User: The target is chloroplastic plastocyanin from Physcomitrium patens: AATVKMGGDDGALGFYPKDISVAAGESVTFVNNKGFPHNVVFDEDAVPAGVKTEDINHEDYLNGPNESFSITFKTPGTYEFYCEPHQGAGMKGVVTVS

The starting antibody Fv, numbered sequentially along each chain, is: VH: QVQLQESGPGLVKPSETLSLTCTVSGFTDDYFIMHWVRQAPGKGLEWLGVIYSNGSAYYNTPFTSRLTISVDTSKNQFSLKLSSVTAADTAVYYCARGSDTLLVHWGQGTLVTVSS VL: EIVLTQSPDFQSVTPKEKVTITCRASQSIRRRLHWYQQKPDQSPKLLIKHASTLESGIPSRFSGSGSGTDFTLTINSLEAEDAATYYCQQSKKALLTFGQGTKLEIK

Co-folded model of the target and the binder:
């Protein structure tokens, strides 16, 4: 299992860490830190074959500190994700599932 | 209640820099997403760019070389500077703020005419 | 760049009739399509967010539908005050774009 902060302690608009590794069947917990609102949306063109991003996206925004959600990854491969409201700031990351 | 007010000169000469300020009131959140949008007379809406609470900005492609959007958080003021203007830059300029990627709160708009 | 194409560009309408405006995206934007109303000499006003969710304070005669590339704004039982230009806008990509607008006039 892994934990990712959404927004840096200094207010930077990013995922911390932005590169995450988990085993198949493990979860990643995303915790709202600073610079919200945040969400986590996966790039449909940058997930393993057969993965439906609608099954793993968390489209609803988190608007308060310390709010969190978890995503479980079953299919091995590479998953690129981003924060929709902060795409223009480059707020994105990668989960590698092995 | 969030209120936005654009201000700046209504007339700018060609080749000069258009400079506008958006003042935001009724808003106490430290985190924001602020946009600039313009509308030439009789035409549609054109998105110019966005600035985020950390000072990062992202610009529409045709404007990347001429446009600067900045923020002064101590004054709750957002600025737009557009260099090397021509008559094609004549438009009503709006600032807008949303609770996410939406343009929820709009200023009244300010007309800027580029003319000799 | 995601291009949004609205139809029609202009429509004369009669009060109490149902009016339908469409917006087509050049690629899938899922439900990240929003509708704005702009009355003459006024700032745009958000009507519908995320394809189908009415913004607070907007009359229920307005509705939105669609997902992917094809979206519809519907005004049930048009009122005279609905004469305005309507714009769709996408937020799927950081580079936001608007449709060209649909102007409604009362006959």
């Amino acid at each position: 299992a892994a934990t990712v902060k959404m927004g840096g302690d200094d207010g930077a608009l990013g995922f911390y860490p932005k590169d995450i590794s988990v085993a198949a069947g493990e979860s990643v917990t995303f915790v709202n830190n600073k610079g919200f609102p945040h969400n986590v949306v996966f790039d449909e063109d940058a997930v393993p074959a057969g993965v439906k991003t609608e099954d793993i996206n968390h489209e609803d925004y988190l608007n308060g500190p310390n709010e969190s959600f978890s995503i479980t990854f079953k299919t091995p491969g590479t998953y690129e994700f981003y924060c929709e409201p902060h795409q223009g700031a480059g707020m994105k990351g990668v989960v590698t599932v092995s | 209640q969030v209120q936005l007010q654009e201000s700046g000169p209504g007339l700018v000469k060609p080749s000069e820099t258009l400079s506008l300020t958006c003042t935001v009131s009724g808003f106490t959140d430290d985190y924001f997403i602020m946009h600039w949008v313009r509308q030439a007379p009789g035409k549609g809406l054109e998105w110019l760019g966005v600035i985020y609470s950390n000072g990062s900005a992202y610009y529409n492609t045709p404007f990347t070389s001429r446009l600067t959007i900045s923020v002064d958080t101590s004054k709750n003021q957002f600025s737009l500077k557009l260099s090397s203007v021509t008559a094609a830059d004549t438009a009503v300029y709006y600032c807008a703020r949303g609770s996410d990627t939406l343009l929820v709160h709009w200023g009244q708009g300010t007309l800027v005419t580029v003319s000799s | 760049e995601i291009v949004l194409t609205q139809s029609p560009d202009f429509q004369s309408v009669t009060p109490k009739e149902k009016v339908t405006i469409t917006c087509r995206a050049s690629q899938s934007i899922r439900r990240r399509l929003h509708w704005y109303q702009q009355k003459p000499d006024q700032s745009p006003k958000l009507l519908i967010k995320h394809a189908s969710t009415l913004e607070s304070g907007i009359p229920s005669r307005f509705s939105g539908s669609g997902s992917g590339t094809d979206f519809t704004l519907t005004i049930n039982s048009l009122e005279a005050e609905d004469a305005a230009t309507y714009y769709c806008q996408q937020s799927k990509k950081a580079l936001l774009t608007f449709g060209q607008g649909t102007k409604l006039e009362i006959k």

Reply: All structures and binding effects discussed here are inferred by computation, not measured.

User: What does heavy-chain Asn54Tyr/Asp100Ile/Thr101Lys do?

Reply: The original residues touch target Leu13, Tyr61 and Pro85, respectively. This mutant is far inferior to the start by the score. It has no reliable pose, so contacts cannot show which mutation is responsible.

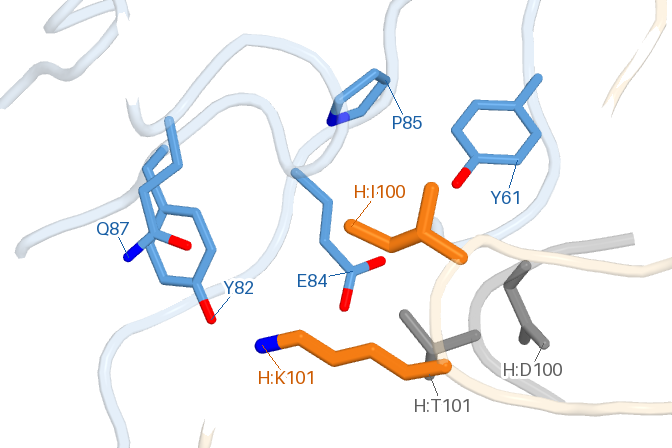
Heavy-chain Asp100Ile/Thr101Lys near target Tyr61 and Pro85, with the old binder overlaid on the new pose (old side chains gray, new orange, target blue). These views use one predicted model apiece and draw its polar contacts as dashes; the discussion ignores those that don't recur across predictions.

User: And heavy-chain Tyr58His/Asp100Tyr/Thr101Leu with light-chain Ala94Ser?

Reply: These positions meet target Gly88, Tyr61, Pro85 and Gln87, in that order. The combination is predicted to be harmless, without displacing the start. Those contacts persist, and heavy-chain Tyr100 also reaches target Pro37 and Pro85 and hydrogen-bonds to Asn63. Extra contacts alone evidently guarantee no gain.

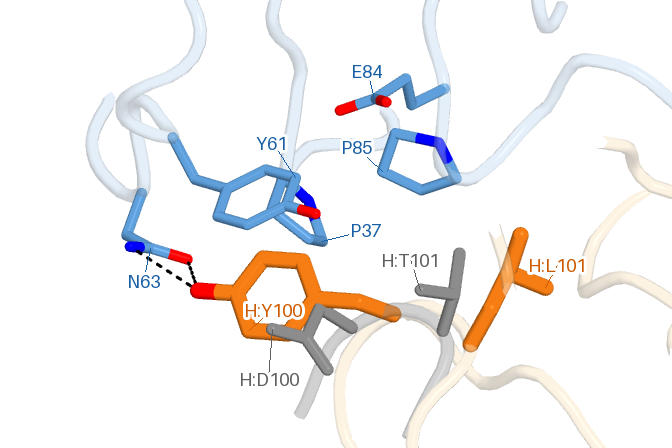
Heavy-chain Asp100Tyr/Thr101Leu beside target Pro37, Tyr61, Asn63 and Pro85.

User: What about heavy-chain Ser53Phe/Tyr58Phe/Thr101Leu?

Reply: Ser53, in CDR-H2, has no stable partner, while Tyr58 rests on target Gly88 and Thr101 on target Pro85. The modelled interface improves greatly, making this the running best. Heavy-chain Phe53 covers target Gly11, Leu13 and Gly35, the other two positions keep their partners, and heavy-chain Tyr52 gains a hydrogen bond to the target's Pro85 backbone. Burying more nonpolar loop surface plausibly helps, though no single mutation can take the credit.

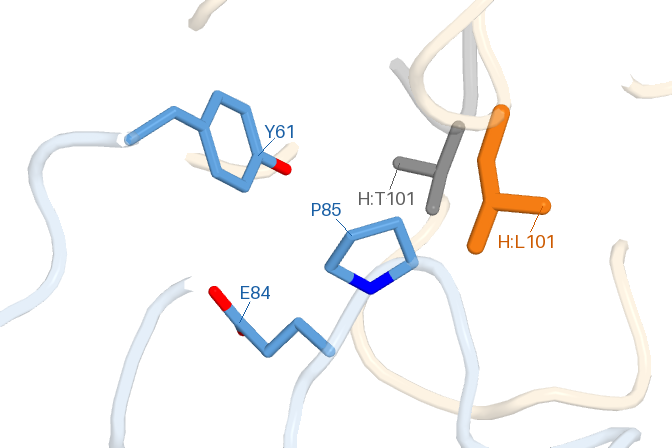
Heavy-chain Thr101Leu with target Tyr61, Glu84 and Pro85.

User: How does heavy-chain Asn54Trp fare on that background?

Reply: Asn54 lies against target Leu13. The mutation is strongly disfavored by the calculation and is dropped. The antibody can no longer be placed confidently, perhaps because the bulky indole does not fit beside this target loop.

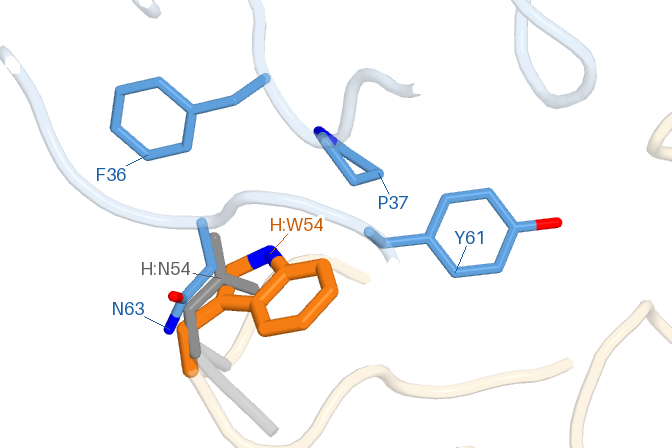
Heavy-chain Asn54Trp near target Phe36, Pro37 and Tyr61, with the old binder overlaid on the new pose.

User: What happens with heavy-chain Asp30Glu/Asp100Asn/Leu102Ala plus light-chain Arg31Asn?

Reply: Only Asp100, in CDR-H3, has a steady partner, target Tyr61. The set is expected to enhance affinity and is carried forward. Heavy-chain Asn100 keeps that contact, while heavy-chain Tyr52 loses its bond to target Pro85 and heavy-chain Ser56 leaves target Ala89. The contacts do not explain the gain.

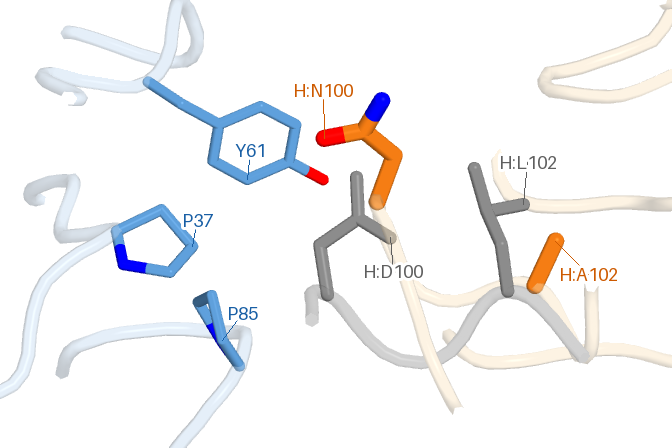
Heavy-chain Asp100Asn/Leu102Ala near target Pro37, Tyr61 and Pro85.

User: And heavy-chain Thr28Ser/Asp29Glu/Asn54Asp?

Reply: Of these, just Asn54 consistently touches the target, at Leu13. The mutant is about level by the score, so the running best stands. Heavy-chain Asp54 only grazes that leucine, but its similarity in size to asparagine may explain why it is tolerated where tryptophan is not.

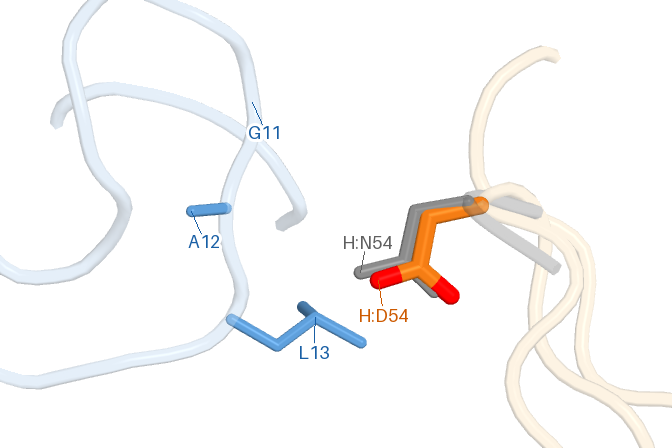
Heavy-chain Asn54Asp beside target Gly11, Ala12 and Leu13.

User: What of heavy-chain Phe32Tyr/Phe58His/Asn100Glu?

Reply: Phe32 has no lasting contact, Phe58 meets target Gly88, and Asn100 meets target Tyr61. This mutant is probably inferior by the score and is set aside. Both contacts survive; heavy-chain Asn54 slips off target Leu13, while heavy-chain Tyr52 regains its bond to target Pro85. These mixed changes offer no clear cause.

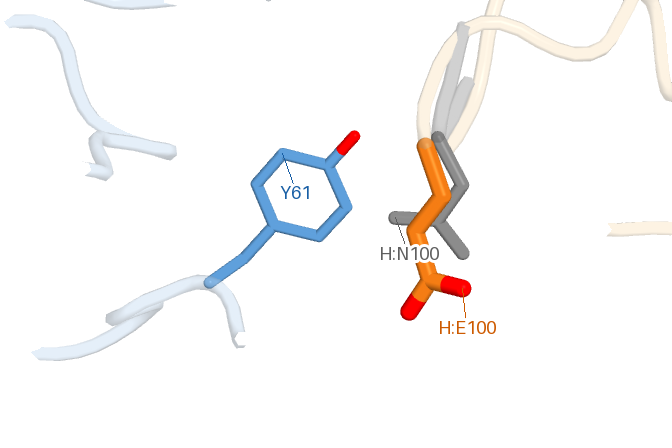
Heavy-chain Asn100Glu with target Tyr61.

User: How about heavy-chain Phe53His/Asn100Ile with light-chain Arg30His/Arg32His?

Reply: Phe53 covers target Gly11, Leu13 and Gly35, and Asn100 touches target Tyr61. Both CDR-L1 arginines form salt bridges with target Glu59 and Glu84. The modelled interface deteriorates sharply, and the running best stays. The heavy-chain replacements keep their partners, but light-chain His30 and His32 offer hydrogen bonds to target Glu44 and Glu84, respectively, instead of salt bridges. Light-chain Lys92 also loses its bridge to target Glu44. Mostly neutral histidine likely suits this acidic patch poorly, although the heavy-chain mutations may contribute.

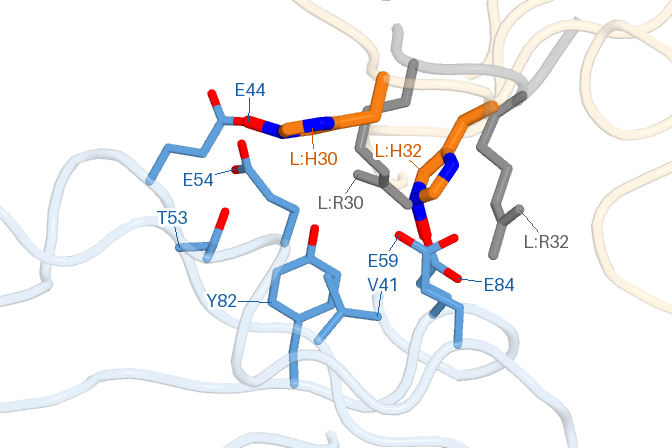
Light-chain Arg30His/Arg32His facing target Glu44, Glu59 and Glu84.

User: What does heavy-chain Tyr31Thr/Tyr52Asp/Leu101Asn do?

Reply: Tyr31 lies across target Lys34, Gly35 and Phe36. Tyr52 contacts target Leu13, His86, Gly88 and Ala89, hydrogen-bonding to the Gly88 backbone, and Leu101 meets target Tyr61, Glu84 and Pro85. The combination is predicted to be very harmful and is not kept. No dependable pose emerges, possibly because smaller polar side chains cannot replace so much packing.

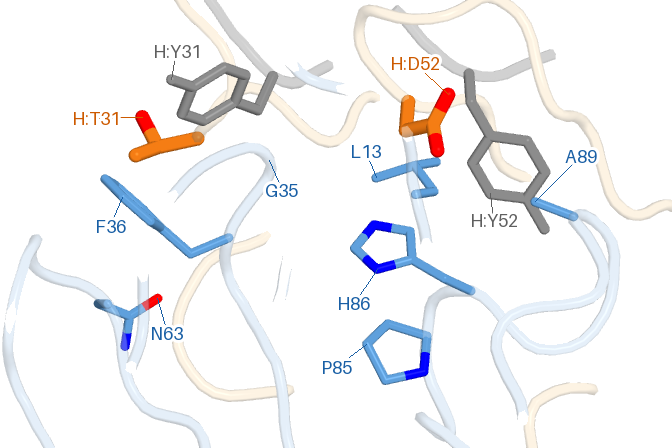
Heavy-chain Tyr31Thr/Tyr52Asp near target Leu13, Gly35, Phe36 and His86.

User: And heavy-chain Tyr31Gly/Tyr52Trp/Phe58Met with light-chain Arg30Asn?

Reply: The tyrosines hold the target loops just described, Phe58 touches target Gly88, and Arg30 pairs with target Glu59 and Glu84. This mutant is expected to reduce affinity greatly and is discarded. Its placement is uncertain; lost packing, crowding by tryptophan and lost charge are all possible causes.

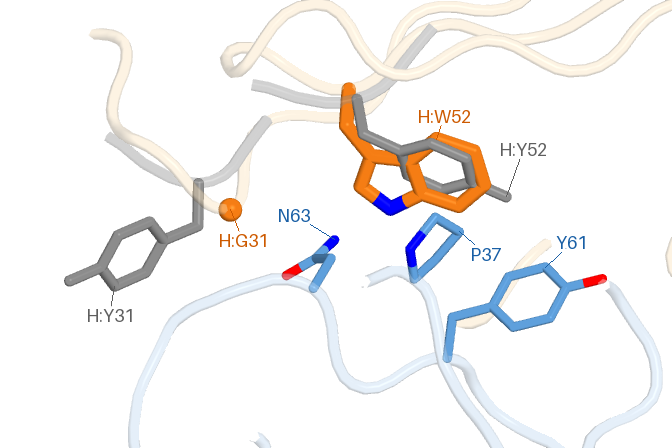
Heavy-chain Tyr31Gly/Tyr52Trp near target Pro37, Tyr61 and Asn63, with the old binder overlaid on the new pose.

User: What about heavy-chain Tyr52Lys/Asn54Trp/Asn100Tyr with light-chain Arg30Lys?

Reply: Tyr52 and Asn54 share target Leu13, with Tyr52 also holding the target's Gly88 loop. Asn100 meets target Tyr61, and Arg30 the acidic patch. The calculation heavily disfavors the mutant, leaving the running best unchanged. No trustworthy pose results. Heavy-chain Asn54Trp, already damaging alone, could suffice to explain this.

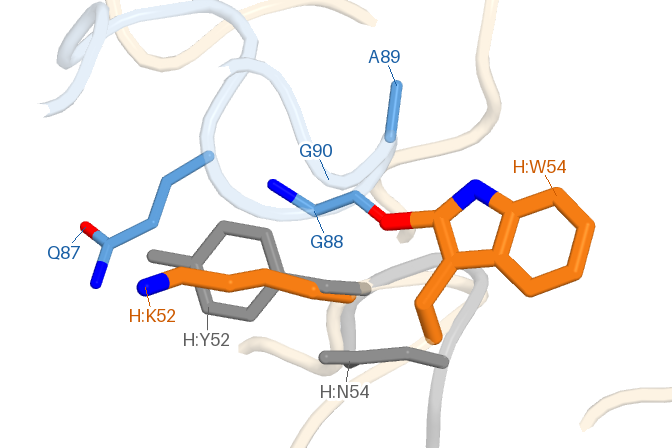
Heavy-chain Tyr52Lys/Asn54Trp near target Gln87, Gly88 and Ala89, with the old binder overlaid on the new pose.

User: How does heavy-chain Gly98Glu fare?

Reply: This CDR-H3 glycine makes no regular target contact. The mutation is predicted to be helpful and joins the running best. Heavy-chain Glu98 merely brushes target Tyr61 and Pro85. Meanwhile, heavy-chain Asn54 gains a hydrogen bond to the target's Gly11 backbone, and heavy-chain Asn100 eases off target Tyr61. The benefit may be indirect, through a shift in how the loops sit.

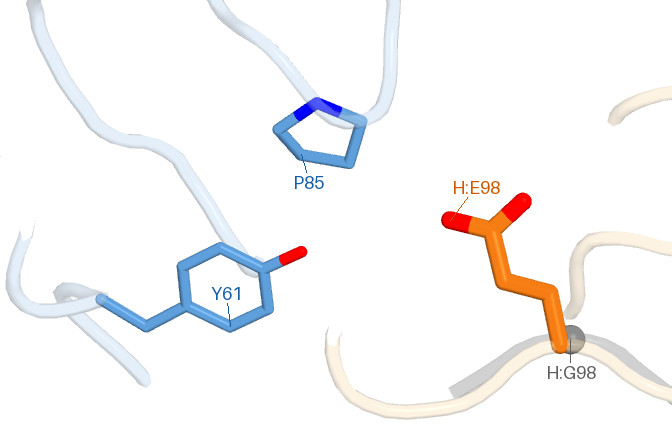
Heavy-chain Gly98Glu beside target Tyr61 and Pro85.

User: And heavy-chain Asp29Glu/Ala57Thr/Asn100Tyr with light-chain Ala94Ser?

Reply: Asp29 and Ala57 lack steady partners, Asn100 skims target Tyr61, and Ala94 touches target Gln87. The calculation has no real preference, so the running best remains. Heavy-chain Tyr100 settles against target Pro37, Tyr61 and Asn63, hydrogen-bonding to the last, and light-chain Ser94 retains target Gln87. Again, tyrosine's added contacts bring no evident net benefit.

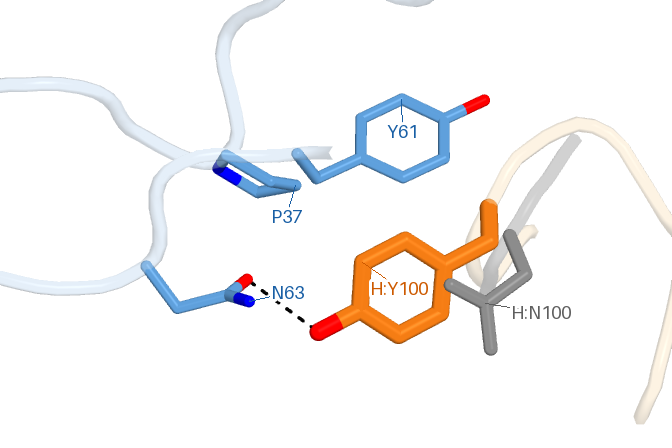
Heavy-chain Asn100Tyr with target Pro37, Tyr61 and Asn63.

User: What does heavy-chain Tyr31Phe do?

Reply: Tyr31, in CDR-H1, spans target Lys34, Gly35 and Phe36. The mutation is predicted to be harmless but is not adopted. Phenylalanine keeps those contacts, suggesting that the ring matters more than the hydroxyl, although heavy-chain Ile33 loses touch with target Pro85.

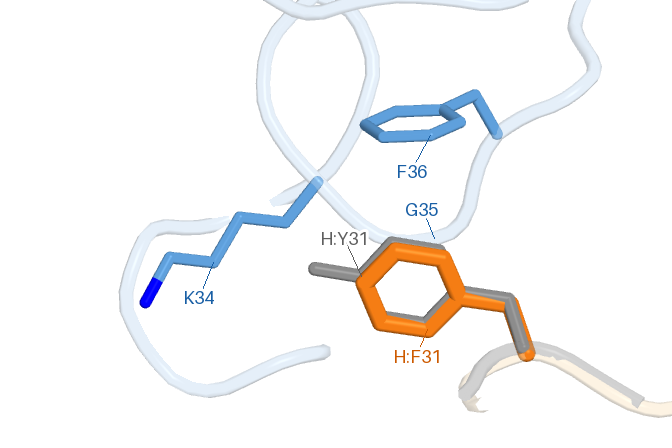
Heavy-chain Tyr31Phe against target Lys34, Gly35 and Phe36.

User: Which design is best overall, and what does this target want?

Reply: The best carries heavy-chain Asp30Glu/Ser53Phe/Tyr58Phe/Gly98Glu/Asp100Asn/Thr101Leu/Leu102Ala and light-chain Arg31Asn. It is far superior to the start by the score, with a confidently modelled interface: VH: QVQLQESGPGLVKPSETLSLTCTVSGFTDEYFIMHWVRQAPGKGLEWLGVIYFNGSAFYNTPFTSRLTISVDTSKNQFSLKLSSVTAADTAVYYCARESNLALVHWGQGTLVTVSS VL: EIVLTQSPDFQSVTPKEKVTITCRASQSIRNRLHWYQQKPDQSPKLLIKHASTLESGIPSRFSGSGSGTDFTLTINSLEAEDAATYYCQQSKKALLTFGQGTKLEIK

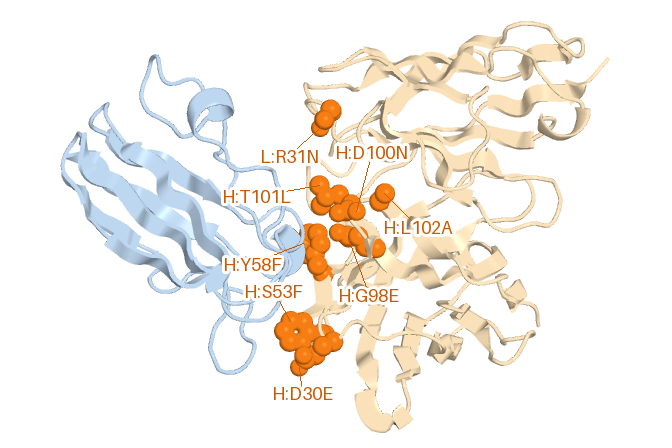
The whole final complex, with the target pale blue, the binder pale orange and side chains differing from the start as orange spheres.

The predictions favor heavy-chain aromatic and nonpolar side chains against the target's loops: tyrosine or phenylalanine at 31 on target Lys34 to Phe36, Tyr52 and Phe53 around target Leu13, Phe58 on target Gly88, and Ile33 and Leu101 on target Pro85. They also favor a compact residue at heavy-chain 54 and glutamate over glycine at 98, while 100 appears more permissive. Positively charged light-chain Arg30, Arg32 and Lys92 complement the target's patch of Glu44, Glu59 and Glu84.

The predictions argue against bulk at heavy-chain 54 and, from combined mutations only, against losing the ring at heavy-chain 31, replacing heavy-chain Tyr52, or neutralizing light-chain Arg30 and Arg32.